# Mutating a Minibinder Against a PRC-Barrel Domain Protein from Streptomyces

Target, PRC-barrel domain-containing protein from Streptomyces: MLFSTAQGRTVIALSTAERLGTIAACTLAPSPAHISSLHLRTRGRHGHIMLWKNVQSFGEDAVTIRSAEGLKPEKELESTEEAHKSHDPLGKRVLTESGESMGIVEDIDFDEKDGSLRALLTTEGKVPGDRLMGVGSYAVVVQRPE

Starting binder: SSEEEEVEYNVVLEKGERMTYEEAEELLDALLDEMEKRYGDRAERDPPRMDEEGRPVFRLAFPKSIKVPDRFVVKFGGKEYVFRIRRVQ

Folding the sequences together gives this model.
Amino acid sequence: MLFSTAQGRTVIALSTAERLGTIAACTLAPSPAHISSLHLRTRGRHGHIMLWKNVQSFGEDAVTIRSAEGLKPEKELESTEEAHKSHDPLGKRVLTESGESMGIVEDIDFDEKDGSLRALLTTEGKVPGDRLMGVGSYAVVVQRPE
Amino acid sequence: SSEEEEVEYNVVLEKGERMTYEEAEELLDALLDEMEKRYGDRAERDPPRMDEEGRPVFRLAFPKSIKVPDRFVVKFGGKEYVFRIRRVQ
């Protein structure tokens, strides 16, 4: 699934059938390469985050979570490795382990069943997700394809 | 159907100022404060993104009924920031 198609998707609590918000962004973690958290679109001053482990189902019509307790205020999680905003891949420069540029991340392809990263879609082509070495404030770092 | 359709916008700095992610968060809040003051409602927004040059890119959503200008000026931290606003699509 392309993350660009998941942006704006409704998040629903199964326990209450309550709408909790919409998907805005994600964060990645390596080893294994996967979506670690989902950040919701914010109207107030404080954002909300759900860790991928709390996703019950990532459906075409809605993303489900067991209960609203799995949705945390941003300030609770923002300093953690799982949810740090600097781990958002979209629009970041892509560098190889030798520092060579591979363009800019335009999108990601992920497995909606387990959150595994299938690929980074860059301005210079696709990079297999298992090449992900890290994501930080400066760049997405990948092992050179091939 | 009773909910108003929202329109998404990309927002960039006209002069291409570079900054840290934390500075971009503060600037985005200042932008949204000024837009709320003018339009009576606070836009939904995504977390800020930084391009490869360190320039912030903001994504905002407004109800379709709000006429969002293509240019918006904010004074923040003793400096004037000029935003270019483009509808997504």

All structures and outcomes below were computed, read from how favorably a structure prediction model judged each interface; none was measured.

## Acidic positions on the loops and first strand

The first mutant carried E44->Y, in the binder loop between its first helix and second strand. It ranked worse than the parent sequence, which was kept. E44 had packed against the target's R41, T42 and R43, whereas Y44 had no reliably predicted placement. A likely reason is charge: glutamate's negative charge suits two neighboring arginines, and tyrosine has none to offer.

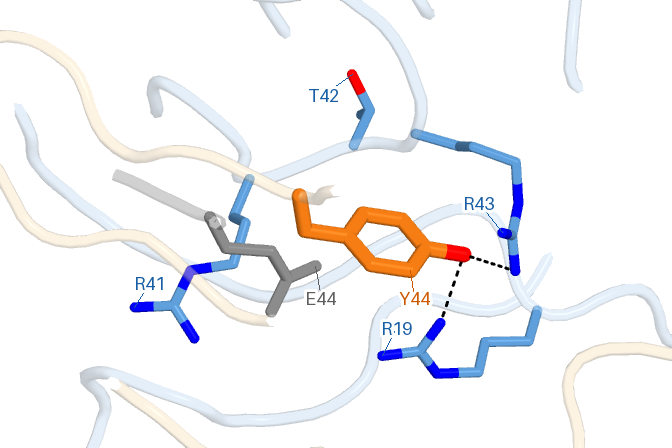
Mutation E44->Y near the target's R19, R41, T42 and R43, with the old side chain gray, the new one orange and the target's residues blue. Each close-up shows one of several predicted models, with close polar atoms joined by dashes; some don't hold up in repeat predictions, and the text doesn't count them.

The next mutant combined E52->K and E53->G, in the loop after strand 2. It was a poorer predicted binder, so neither mutation was kept. E52 had packed on the target's I104 and hydrogen-bonded to R93 through its backbone, while E53 made only slight contact with R93. Neither replacement was placed with confidence. Lysine probably sat poorly beside the positive R93, but the pair was tested together, so the blame cannot be divided.

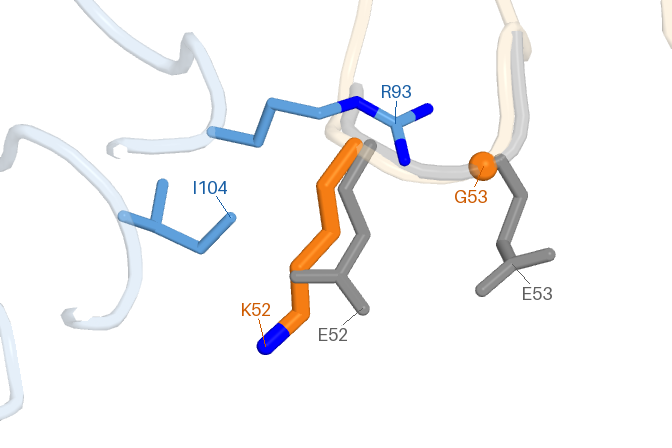
Mutations E52->K and E53->G, laid onto the earlier pose, near the target's R93 and I104.

E52->W was then tried alone. This mutant ranked level with the parent sequence, which stayed in place. The tryptophan packed on the target's R93, but the backbone hydrogen bond to R93 and the packing on I104 were gone. The binder's R42 also gained a hydrogen bond to the backbone of the target's R43. A broad aromatic side chain can lie against an arginine, which may have offset what was lost.

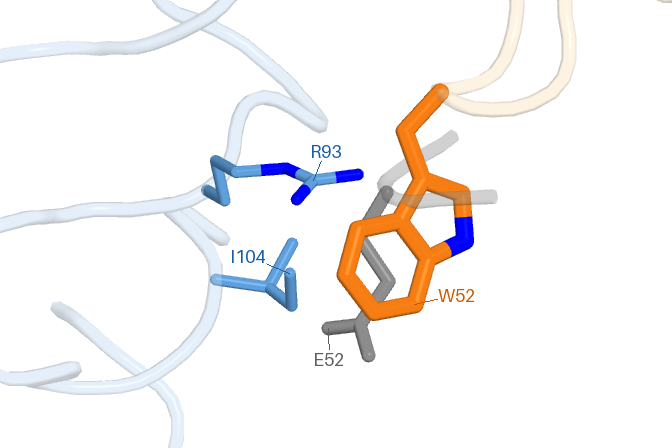
Mutation E52->W near the target's R93 and I104.

At position 46, in the same loop as E44, the mutation was D46->V. It was expected to hurt binding and was dropped. D46 had packed on the target's A24 and formed a salt bridge with R41; V46 had no dependable predicted position. Valine could still have touched the alanine, but it cannot pair with an arginine, and that is the probable cost.

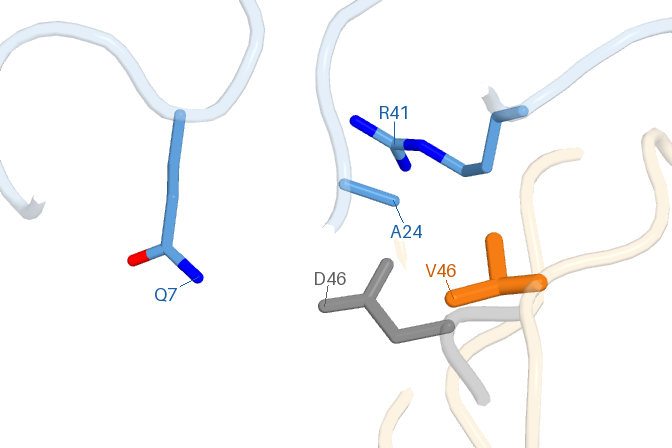
Mutation D46->V near the target's Q7, A24 and R41.

E8->W changed a residue on the binder's first strand. The mutant ranked lower, and the parent sequence went forward unchanged. E8 had formed a salt bridge with the target's R41, while the model could not settle on a placement for W8. Tryptophan is large and uncharged, so the loss of a negative partner for R41 plausibly explains the result.

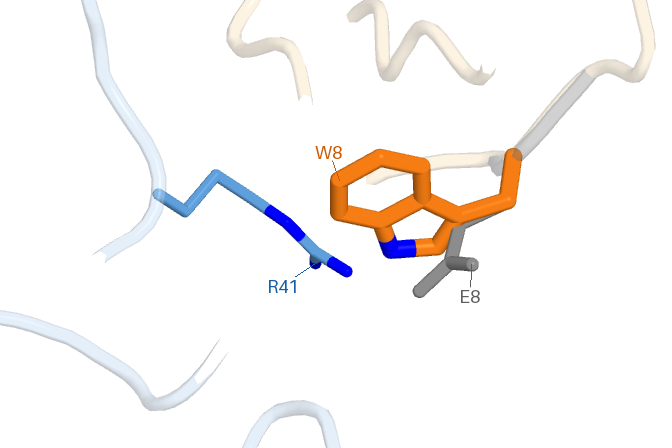
Mutation E8->W, laid onto the earlier pose, near the target's R41.

Another mutant paired D51->G, at the end of strand 2, with E52->W. It was a poorer predicted binder than the parent sequence, and both mutations were discarded. D51 had made no lasting contact with the target, and neither new residue was confidently placed. Since E52->W alone had left the ranking level against this same parent, D51->G was probably what hurt. Glycine is unusually flexible, which may have loosened the chain here.

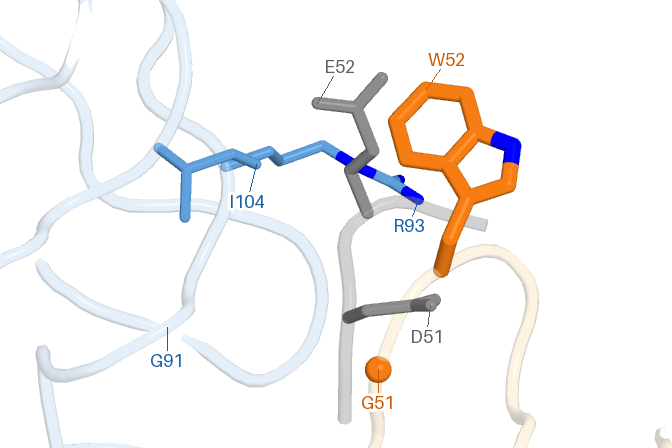
Mutations D51->G and E52->W near the target's G91, R93 and I104.

Position 46 came up again with D46->Y. The mutant ranked worse, leaving the parent sequence as it was. Once more the aspartate's packing on the target's A24 and its salt bridge with R41 gave way to a side chain without a trustworthy pose. Tyrosine brings an aromatic ring and a polar hydroxyl but no negative charge, so the explanation offered for valine fits here too.

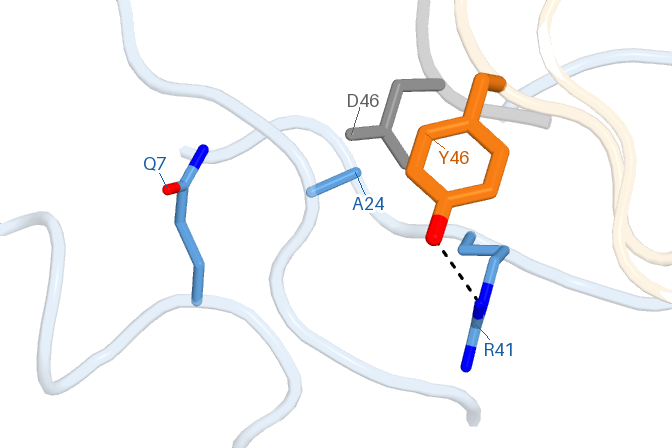
Mutation D46->Y near the target's Q7, A24 and R41.

E44->R reversed the charge at a position where tyrosine had already been tried. It too was expected to hurt, and it was not kept. The glutamate had packed among the target's R41, T42 and R43; the arginine had no clear predicted position. Placing a positive charge beside two arginines invites repulsion, which agrees with the idea that this spot favors an acid.

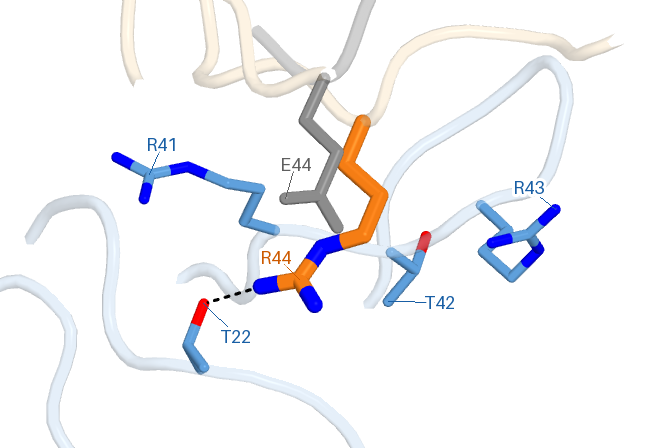
Mutation E44->R near the target's T22, R41, T42 and R43.

## The turn before the helix, the helix face and the 42–46 loop

R18->P lay in the loop leading into the binder's first helix. The mutant ranked about even with the parent sequence, which was retained. Neither arginine nor proline held a steady contact with the target. Elsewhere, the binder's D29 packed on the target's R45, and the binder's R42 hydrogen-bonded to the backbone of R43, but these gains did not shift the ranking.

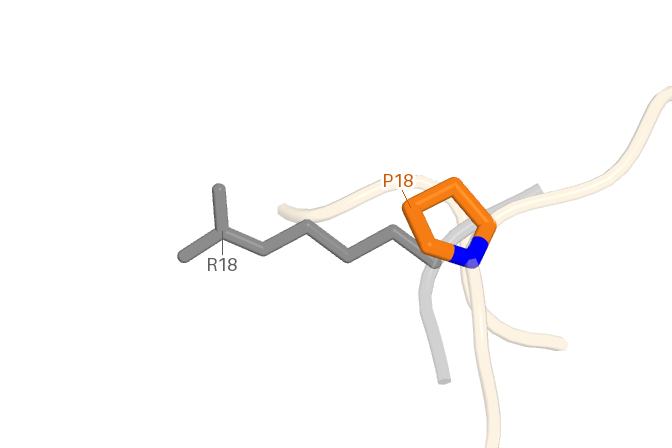
Mutation R18->P, with no target residue close enough to be drawn.

A43->V made a small loop residue bulkier. The mutant was a far better predicted binder and became the new parent sequence. A43 had only grazed the target's T42 and R43, and V43 did little more, adding a light touch on G44. Around it, E8 packed on R41, Y21 hydrogen-bonded to E74 and D29 packed on R45. In exchange, the salt bridges from E6 to R43 and from E25 to K85 disappeared, as did P47's packing on A25. Valine's extra greasy bulk may have steadied the loop, but the contacts alone do not account for so large a gain.

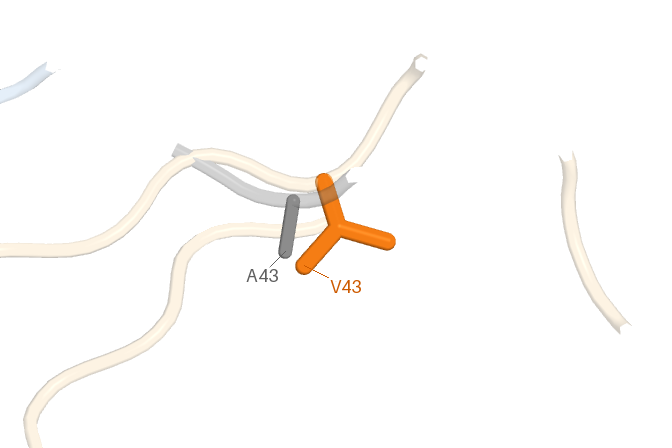
Mutation A43->V, with the old binder laid onto the new pose and no target residue close enough to be drawn.

With V43 in place, D46->W was tested. This mutant ranked far worse and was rejected. The tryptophan still packed on the target's R41, but the salt bridge with R41 and the contact with A24 were lost. E6 and E44 formed salt bridges with R41 instead, and L32 packed on the target's R45, while E8 lost its packing on R41 and D29 its hydrogen bonds to H46. Loss of the aspartate's charge is again a reasonable explanation, though not a complete one.

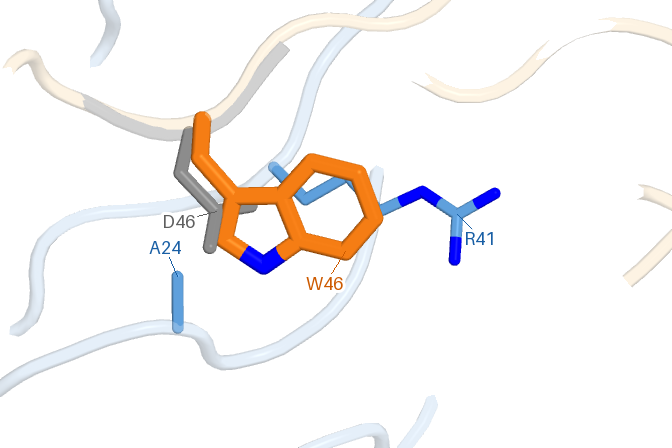
Mutation D46->W near the target's A24 and R41.

R42->S shortened a loop side chain and removed its charge. The ranking hardly moved, and the parent sequence remained. Both residues only brushed the target's R43. A backbone hydrogen bond from the binder's D41 to R43 also vanished, without visible cost. Arginine's positive charge probably had little to offer next to another arginine.

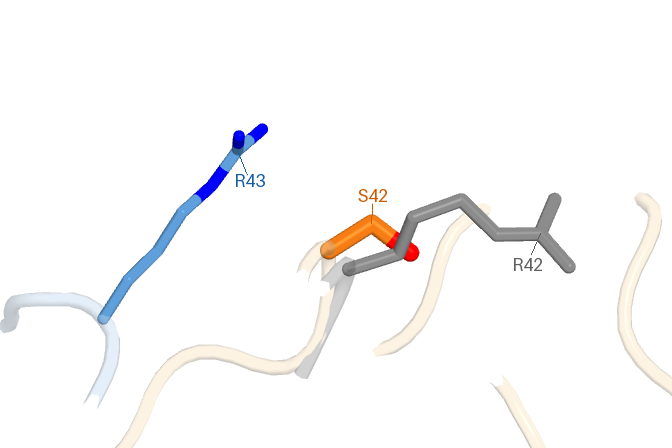
Mutation R42->S near the target's R43.

D29->E, on the first helix, kept the negative charge and lengthened the side chain. The mutant ranked better and replaced the parent sequence. D29 had packed on the target's R45, formed a salt bridge with it, and hydrogen-bonded to H46 and its backbone. E29 kept all but the backbone bond and added a salt bridge with K75. The binder's E26 also paired with K75, and L32 packed on R45. Glutamate's extra length is the likely advantage, letting one acid serve two basic residues.

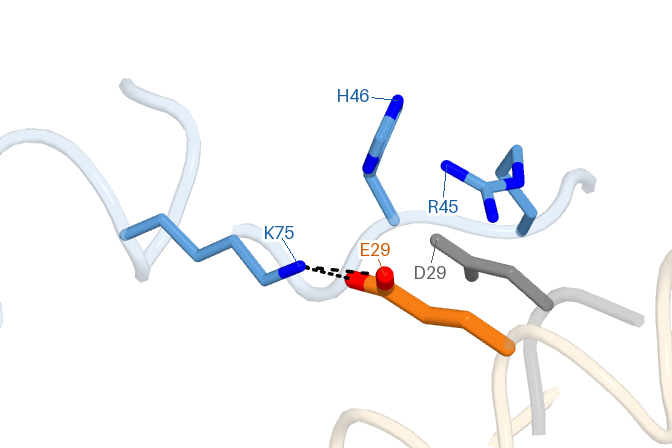
Mutation D29->E near the target's R45, H46 and K75.

## The loop, the helix and positions away from the target

G16->D, in a loop that did not touch the target, was combined with D46->W. The double mutant ranked level with the parent sequence and was not adopted. W46 packed on the target's A24 and R41, and E6 and E44 took up salt bridges with R41. D16 made no steady contact. Tryptophan had done far worse in the earlier parent, but both the companion mutation and residue 29 now differed, so the reason for the milder result is open.

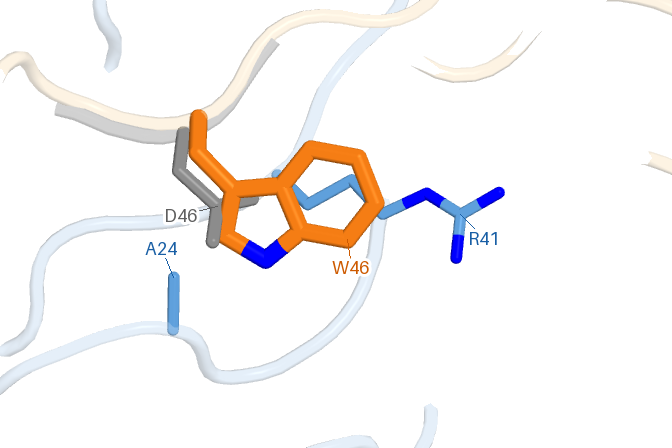
Mutation D46->W, in the mutant that also carried G16->D, near the target's A24 and R41.

R45->D replaced a long basic loop residue with a short acidic one. The mutant ranked far worse, and the parent sequence was kept. The binder's R45 had shared a backbone-to-backbone hydrogen bond with the target's T42, packed on H46 and G47, and used its side chain to hydrogen-bond to the backbone of the target's R45 and H46. D45 had no convincing predicted position. Aspartate is probably too short to replace that reach, even with basic residues nearby.

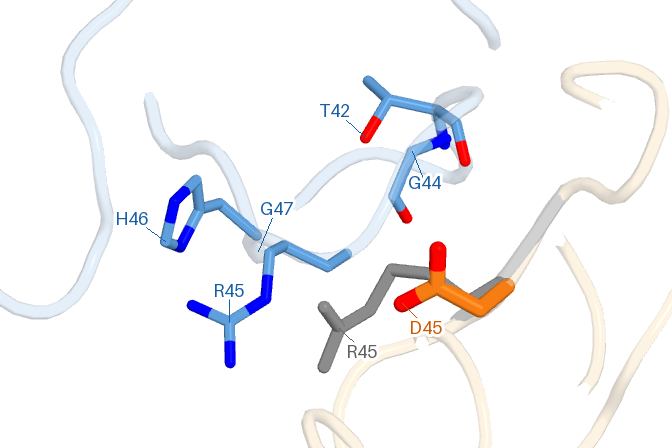
Mutation R45->D, laid onto the earlier pose, near the target's T42, G44, R45, H46 and G47.

L32->F enlarged a greasy residue on the first helix. It was expected to hurt binding badly and was dropped. The phenylalanine kept the leucine's packing on the target's R45 and added G44, while the binder's R42 packed on R43. However, E26 lost its salt bridge with K75. The larger ring may have disturbed the helix's fit, although the contacts do not explain the size of the drop.

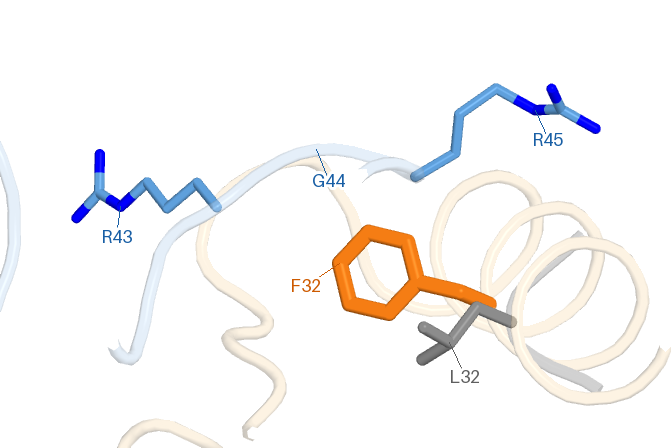
Mutation L32->F near the target's R43, G44 and R45.

D46->W returned alongside F83->L, on the binder's fifth strand. This mutant was neither better nor worse than the parent sequence, which stayed. W46 again packed on the target's A24 and R41, E6 and E44 again paired with R41, and E8 lost its packing there. Residue 83 had no steady target contact before or after. The new salt bridges may have compensated for the missing aspartate, but similar ones had not rescued tryptophan in the earlier parent.

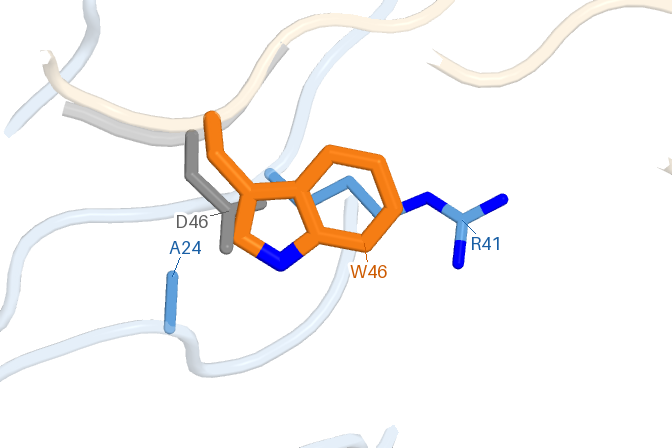
Mutation D46->W, in the mutant that also carried F83->L, near the target's A24 and R41.

G16->D was then joined with P69->A, both in loops away from the target. The double mutant ranked better and became the parent sequence. Neither position touched the target before or after, yet R42 now packed on the target's R43, and the binder's R49 hydrogen-bonded to the backbone of L90. The mutations may have acted through the binder's own fold, but the contacts do not show how, and the credit cannot be split.

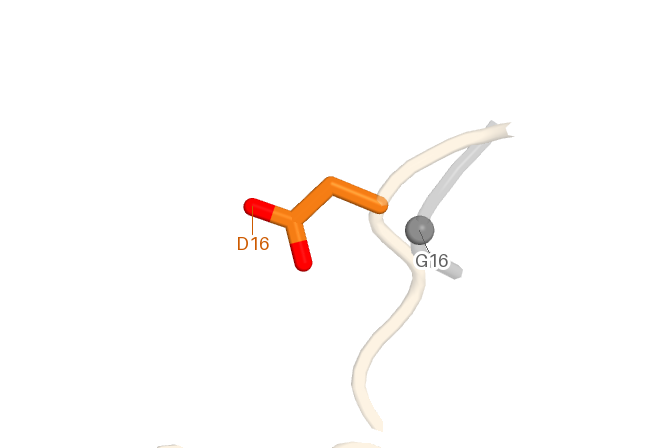
Mutation G16->D, with no target residue close enough to be drawn.

## The final design

The best design overall carried A43->V, D29->E, G16->D and P69->A, and was a far better predicted binder than the starting sequence.

Final binder: SSEEEEVEYNVVLEKDERMTYEEAEELLEALLDEMEKRYGDRVERDPPRMDEEGRPVFRLAFPKSIKVADRFVVKFGGKEYVFRIRRVQ

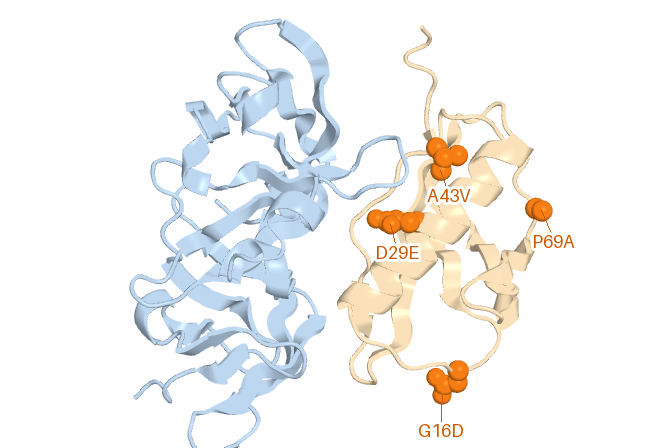
The whole final complex, with the target pale blue, the binder pale orange and the side chains changed from the start as orange spheres.

## What this target wants from a binder

The predictions favor acids facing the target's basic patch of R41, R43, R45 and K75. In the final model, E8 and D46 paired with R41, E26 with K75, D33 with R45, and E29 with both R45 and K75. E44 sat among R41, T42 and R43 and also paired with R19; neither tyrosine nor arginine served there. At position 46, aspartate remained the safest choice: valine, tyrosine and tryptophan ranked lower alone, while tryptophan only drew level in double mutants built on E29.

Not every useful position was acidic. Position 45 favored a long arginine that could hydrogen-bond to the target's loop, and R49 paired with D88. Position 32 favored leucine over phenylalanine, and position 43 valine over alanine. At position 52 the backbone's bond to R93 recurred in the final model, and the side chain tolerated tryptophan. Lysine there was tested only alongside E53->G, so its own effect is unknown.

The predictions advise against removing acids near the arginines, adding positive charge beside them, or placing glycine at position 51. They also suggest that residues far from the target can matter, though the benefit of D16 and A69 was seen only for the pair.